The target is a DIX domain-containing protein from Spirotrichea.

Target sequence: MSGSAFTLVFYYIPEDKDDLKIPNAYAIPKDVNEITLNDIESFFPFKEKFHFRFQFQHGDQVVWLDLNKKNVKVPQYKNKIIMKVSREVKKDLEKDLSSHSDHPDKATESLFNL

Starting minibinder: QEEEEEEEEEEEEIEIKVSSLDLVELLLRQFVEAALERSSSFRFPITFKIRESGGGLVVKAKVRKGYAEILRAVSERIKALQ

Computed backbone of the complex, before any changes:
Amino acid sequence: MSGSAFTLVFYYIPEDKDDLKIPNAYAIPKDVNEITLNDIESFFPFKEKFHFRFQFQHGDQVVWLDLNKKNVKVPQYKNKIIMKVSREVKKDLEKDLSSHSDHPDKATESLFNL
Amino acid sequence: QEEEEEEEEEEEEIEIKVSSLDLVELLLRQFVEAALERSSSFRFPITFKIRESGGGLVVKAKVRKGYAEILRAVSERIKALQ
């Protein structure tokens, strides 16, 4: 393998009307098994506050996991890190009302398997 | 560890047609590998947006100025794999 170890991390931001079927990506210069939540946040291309949830296979279901420790390694789904990234609203209450995004609401429906 | 004080924060938008998501991922990986080989100061905020268009996929990538030619070269190699 090359000496340049990096991981593509896939994400979508529902408030931006991203589609999980065709996610965004960025790169973290670490092995996928060493990436922590702190790395996710540190290398994320936007500096706002975000809430990150990670795609994870739990039994027969695919779920979105929250992590509450910055130094914990993030879960993978089919050897990829796939995230649902929510923008933190300025007011906690408005988050429930989906009032933060300037984008029209387009629910994500995606070709899940890559 | 990324201590490169370059004032050139301009990004170039490039659209690339690709036939599948697997090939999009390969494109992105080969781009990053090539970019790192040509420069020790690869800044990693690369954003990609992908949409369906014309029976295929269109990748819109924002890359630092000066790396666009690398992406175009990689895209030509990926096209040969379809």

All structures and effects here are computed, not measured, with each outcome drawn from a comparison of predicted interfaces.

What happens when the binder changes Leu21 to Tyr in its first helix and Lys49 to Arg in its second strand?

Prediction: The modelled interface improves greatly, and this mutant becomes the working design. Leu21 touched only target Ile22; the larger tyrosine also reaches Phe10 and Pro23 and hydrogen-bonds to the Pro23 backbone. Arg49 stays against target Asn24 but loses the salt bridge to Asp18. The binder shifts, adding an Arg51 salt bridge to target Asp18, a Thr47 hydrogen bond to target Tyr11, and backbone pairing between Phe48 and target Ala25. Either substitution could contribute.

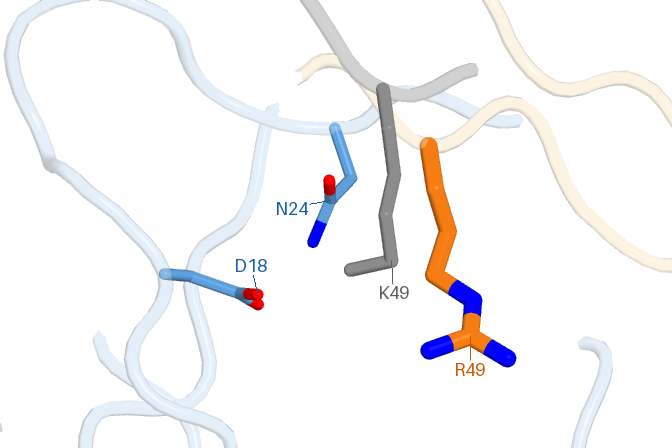
Lys49 to Arg near target Asp18 and Asn24, with the old side chain gray, the new one orange and target residues blue. In every panel, a dashed line is a polar contact in that particular model; the text goes by what most predictions agree on, which may be fewer bonds.

How about Leu36 to Lys in the first helix, with Glu52 to Asp in the second strand?

Prediction: The pair is predicted to be neutral and is not kept. Lys36 still meets target Phe6 and hydrogen-bonds to the Ser4 backbone. The shorter Asp52 avoids the like charge of target Asp19 but only grazes Ile22, so gains and losses may cancel.

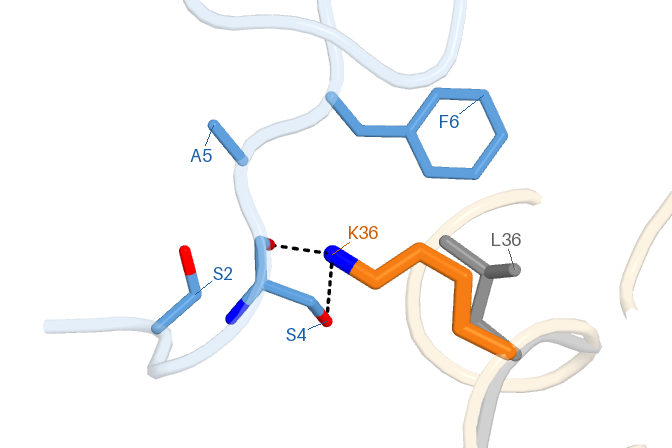
Leu36 to Lys beside target Ser2, Ser4, Ala5 and Phe6.

What follows from Tyr21 to Met and Leu36 to Ser?

Prediction: The modelled interaction gets much weaker. Met21 keeps contact with target Pro23 but gives up Phe10, Ile22 and the hydrogen bond. Little Ser36 loses target Ser4 and Phe6, so both ends of the helix probably loosen.

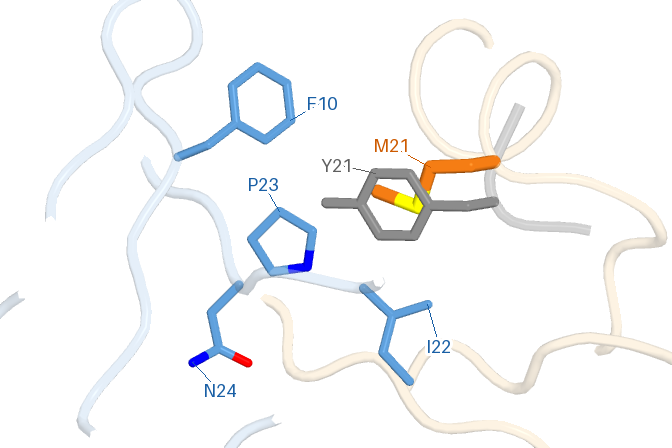
Tyr21 to Met beside target Phe10, Ile22, Pro23 and Asn24.

And Glu33 to Asp in the helix, with Ile50 to Phe in the second strand?

Prediction: The predicted effect is strongly negative. Asp33 gains a hydrogen bond to target Ser4, but position 50 loses its backbone hydrogen bond to target Asn24. The neighboring links to target Tyr11 and Asp18 also go, suggesting that the bulky ring unsettles the strand.

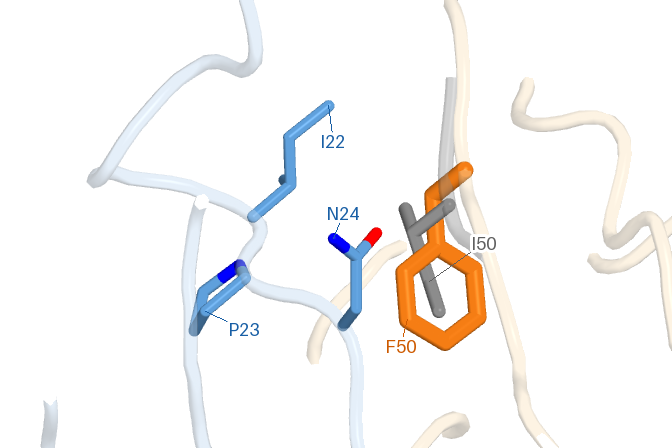
Ile50 to Phe with target Ile22, Pro23 and Asn24.

What do Arg29 to Glu in the helix and Ile46 to Thr in the following loop do?

Prediction: The modelled interface is essentially unchanged, and the working design stays. Position 29 rests on target Leu8 with either charge, presumably through the side chain's carbon stem. Position 46 only brushes the target before and after.

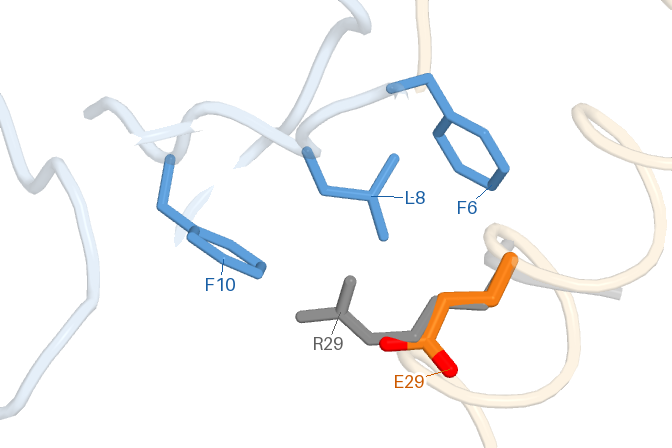
Arg29 to Glu near target Phe6, Leu8 and Phe10.

How does Leu36 to Phe fare with Leu57 to Val in the third strand?

Prediction: This mutant is computed to be unfavorable. Phe36 fails to settle on target Ser4 and Phe6, and the shorter Val57 no longer reaches target Ile22. Hydrogen bonds to target Tyr11 and Ala25 disappear too. Staying hydrophobic seems insufficient when the shape changes.

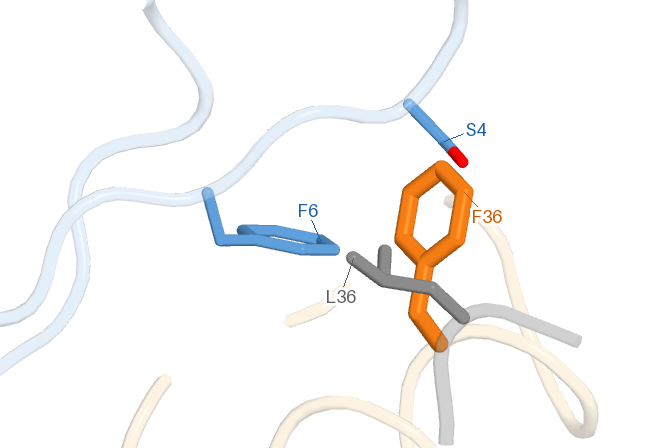
Leu36 to Phe near target Ser4 and Phe6.

What about Phe44 to Leu in the loop, plus Leu57 to Ala?

Prediction: The modelled interface deteriorates sharply. Phe44 had no stable contact, and Leu44 merely skims target Ala27. Ala57 loses target Ile22, and the bonds to Tyr11 and Ala25 vanish again. Binder Leu57 may help hold the adjacent strand in place.

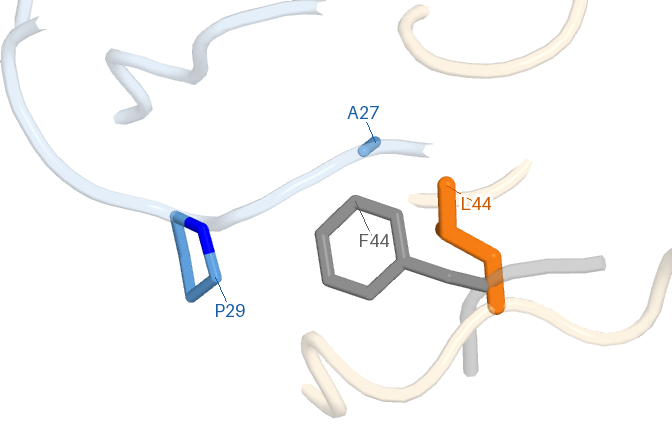
Phe44 to Leu with target Ala27 and Pro29.

What comes of Leu28 to Met in the helix, with Leu57 to Phe?

Prediction: The predicted effect is negative. Met28 adds target Ala25 to its Leu8 contact, and Phe57 retains target Ile22. However, binder Tyr21 comes away from target Phe10, hinting that the new shapes disturb nearby packing.

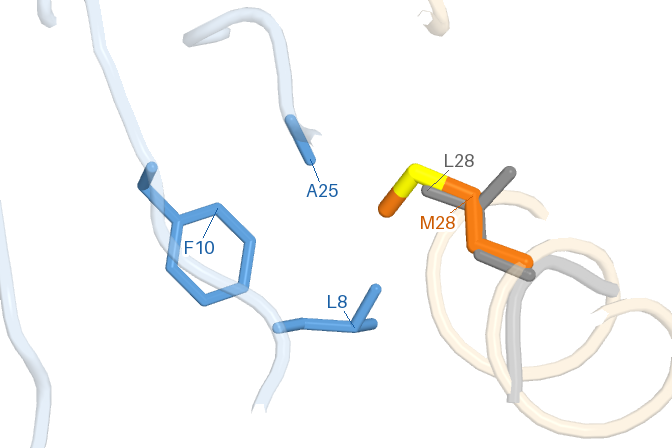
Leu28 to Met near target Leu8, Phe10 and Ala25, with the old binder overlaid on the new pose.

How does the helix take Tyr21 to Phe and Val32 to Ile?

Prediction: The modelled interaction gets weaker. Phe21 preserves the ring contacts but has no hydroxyl to bond with the backbone of target Pro23. Ile32 keeps target Phe6 and loses Ala27. Either loss could be responsible.

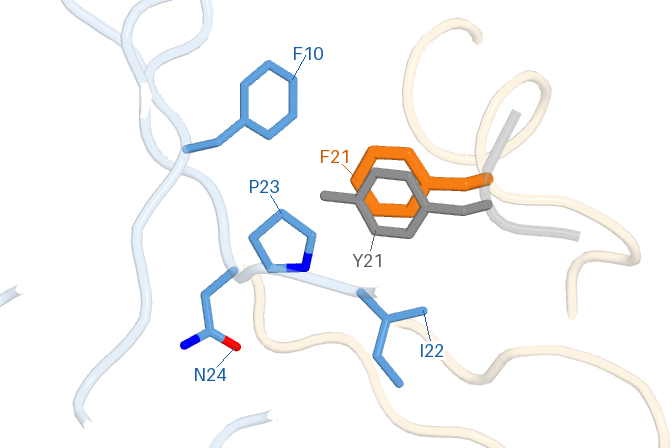
Tyr21 to Phe among target Phe10, Ile22, Pro23 and Asn24.

What is the effect of Glu33 to Phe with Arg49 to Val?

Prediction: It is computed to be neutral, so neither is kept. Position 33 still lies against target Phe6, and position 49 against target Asn24. Neither contact appears to need a charge.

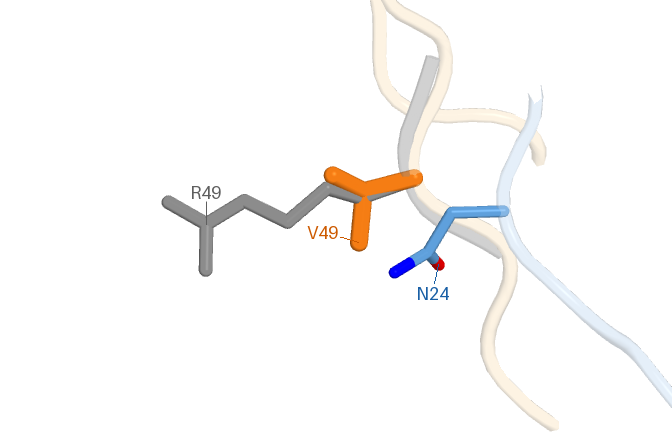
Arg49 to Val beside target Asn24.

What if Tyr21 to Phe comes with Val32 to Leu?

Prediction: The combination is predicted to be deleterious. Leu32 holds target Phe6 and Ala27 and adds Leu8, while Phe21 again lacks the bond to target Pro23. That shared loss points toward the tyrosine hydroxyl, although both Phe21 mutants also enlarge position 32.

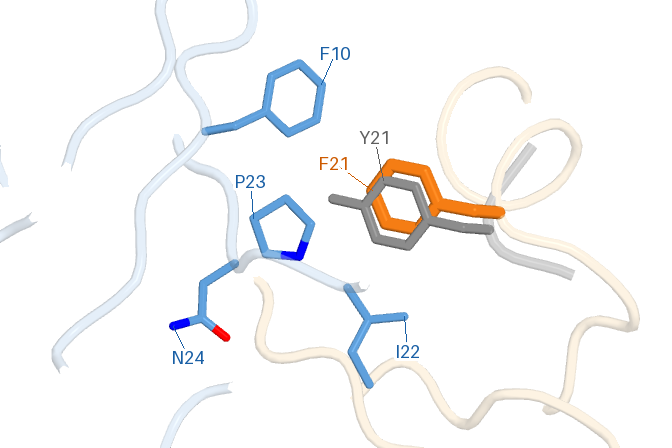
Tyr21 to Phe with target Phe10, Ile22, Pro23 and Asn24.

And Arg29 to Glu together with Leu36 to Ile?

Prediction: The modelled interaction holds about level, and the working design stands. Glu29 keeps target Leu8. Ile36 lets go of target Ser4 but stays on Phe6, which may be the more useful partner.

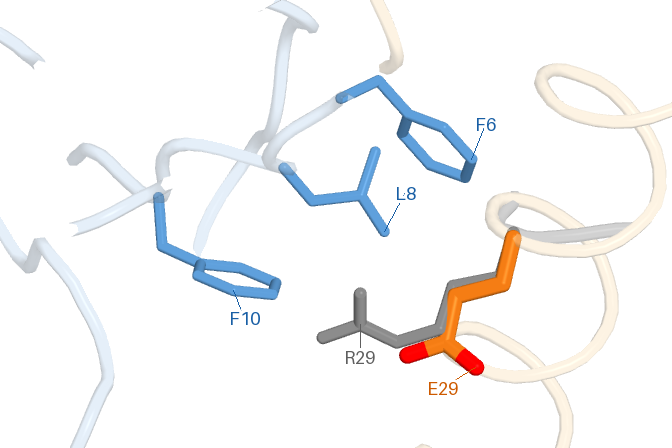
Arg29 to Glu alongside target Phe6, Leu8 and Phe10.

What happens with Glu25 to Trp and Leu36 to Tyr, both in the helix?

Prediction: The result is computed to be highly unfavorable. Glu25 lay against target Phe10 and formed a salt bridge with Lys80, while Leu36 covered target Ser4 and Phe6. Tryptophan cannot supply that charge, but the mutant cannot be placed reliably, so its contacts offer no explanation.

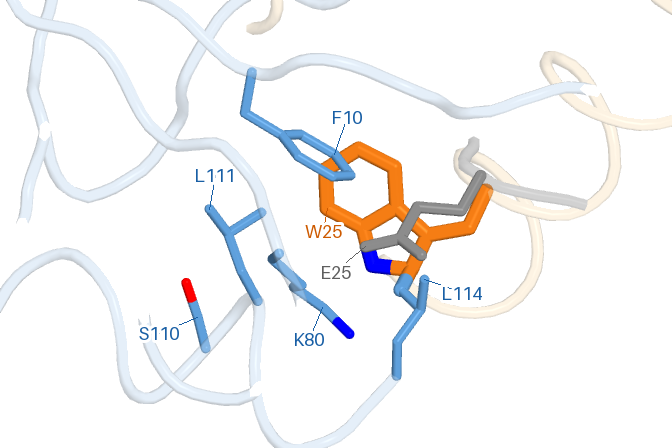
Glu25 to Trp with target Phe10, Lys80, Ser110, Leu111 and Leu114.

How about Glu25 to Gly, with Arg51 to Gln in the second strand?

Prediction: The modelled interface deteriorates severely. Again the binder's placement is uncertain. The substitutions remove the charges that paired with target Lys80 and Asp18, and glycine tends to destabilize helices; any of these might contribute.

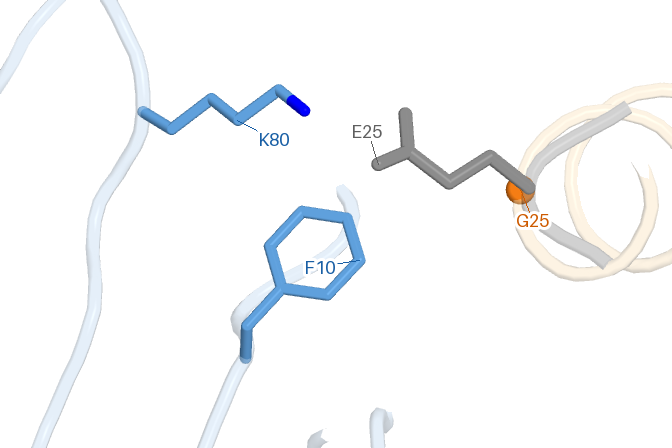
Glu25 to Gly near target Phe10 and Lys80, with the mutant overlaid on the earlier pose.

What do Arg43 to Ser in the loop and Lys62 to Arg in the third strand bring?

Prediction: The predicted effect is negligible, and both are set aside. Neither position makes lasting contact with the target before or after, which probably explains the tolerance.

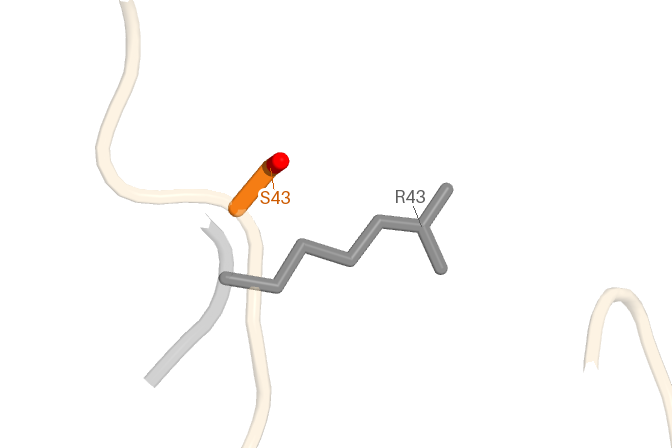
Arg43 to Ser, with no target residue near enough to draw.

How does the second strand respond to Thr47 to Asn and Glu52 to Arg?

Prediction: The modelled interaction gets stronger, and both substitutions join the working design. Asn47 preserves threonine's hydrogen bond to target Tyr11 and its contacts with Pro45 and Phe46. Glu52 put a negative charge near target Asp19; Arg52 forms a salt bridge there while still touching Ile22. Turning repulsion into attraction is the likelier cause, though it is not tested alone.

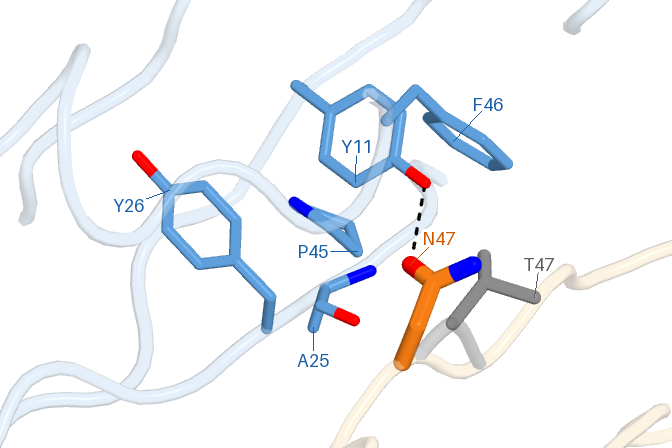
Thr47 to Asn among target Tyr11, Ala25, Tyr26, Pro45 and Phe46.

What about Lys17 to Glu in the first strand, with Ile50 to Asn?

Prediction: The pair is computed to be unfavorable. Neither residue at 17 engages the target steadily. Asn50 keeps target Ile22 and the bond to Asn24, but trades packing against Pro23 for a hydrogen bond to its backbone. That bond may not repay the cost of taking a polar group out of water.

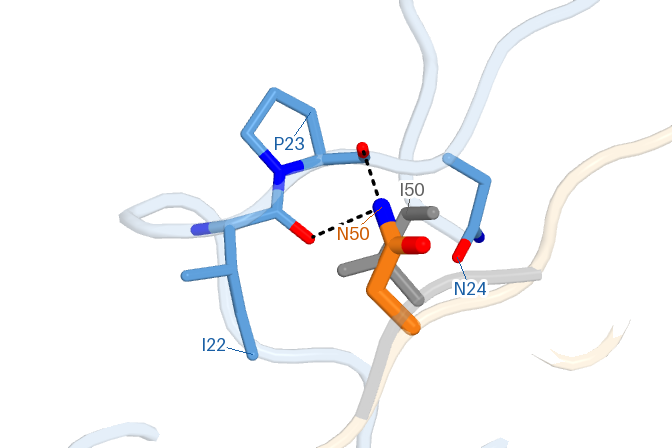
Ile50 to Asn beside target Ile22, Pro23 and Asn24.

What results from Ile46 to Leu with Ile50 to Asn?

Prediction: The modelled interaction gets far weaker. Leu46 adds target Tyr26 to its Ala27 contact, and Asn50 makes the same trade. Binder Tyr21 also loses target Phe10, and binder Phe42 loses target Pro29, which could explain the larger drop.

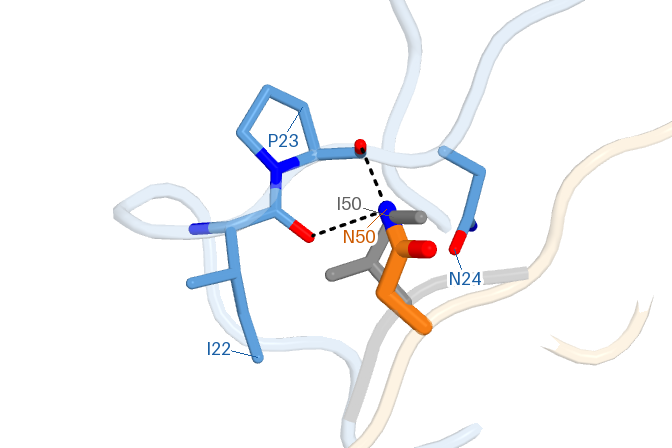
Ile50 to Asn near target Ile22, Pro23 and Asn24.

How does Phe42 to Leu in the loop combine with Ile50 to Asn?

Prediction: The predicted effect is negative. Leu42 retains target Ala27 and Pro29 but loses Ile28. Asn50 makes its hydrogen bonds yet packs against neither target Ile22 nor Pro23. Every Asn50 mutant falls behind, suggesting that this site prefers a nonpolar side chain.

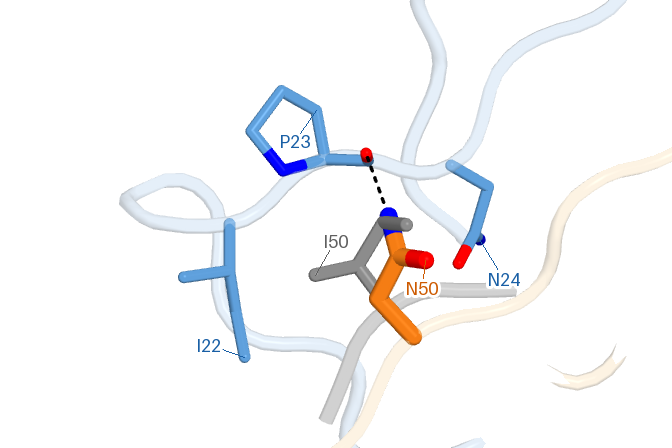
Ile50 to Asn with target Ile22, Pro23 and Asn24.

The best design overall carries Leu21 to Tyr, Thr47 to Asn, Lys49 to Arg and Glu52 to Arg. Its interface is confidently modelled and predicted to be far better than the starting one.

Final sequence: QEEEEEEEEEEEEIEIKVSSYDLVELLLRQFVEAALERSSSFRFPINFRIRRSGGGLVVKAKVRKGYAEILRAVSERIKALQ

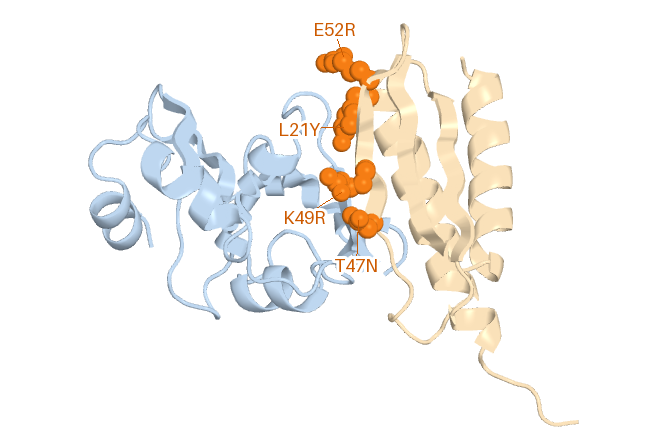
The final complex, with the target pale blue, the binder pale orange and side chains that differ from the start as orange spheres.

So what does this target want? Since substitutions come in pairs, individual preferences are inferences. Along the binder's helix, the predictions favor Tyr21, whose ring covers target Phe10, Ile22 and Pro23 and whose hydroxyl can bond to the backbone. They also favor an acidic Glu25 facing target Lys80, and medium aliphatic residues at 28, 32 and 36 against target Leu8, Phe6 and Ala27, although lysine is tolerated at 36.

Along the second strand, they favor backbone bonds to target Asn24 and Ala25, a small polar residue at 47 for target Tyr11, and arginines at 49, 51 and 52 facing target Asp16, Asp18 and Asp19, though the charge at 49 looks dispensable. Binder Ile50 and Leu57 supply hydrophobic cover for target Ile22, while Phe42 in the loop lies across target Ala27 to Pro29.

The predictions disfavor designs that remove the hydroxyl at 21 or the acid at 25, put serine or an aromatic ring at 36, make 50 polar or aromatic, or change the size of Leu57.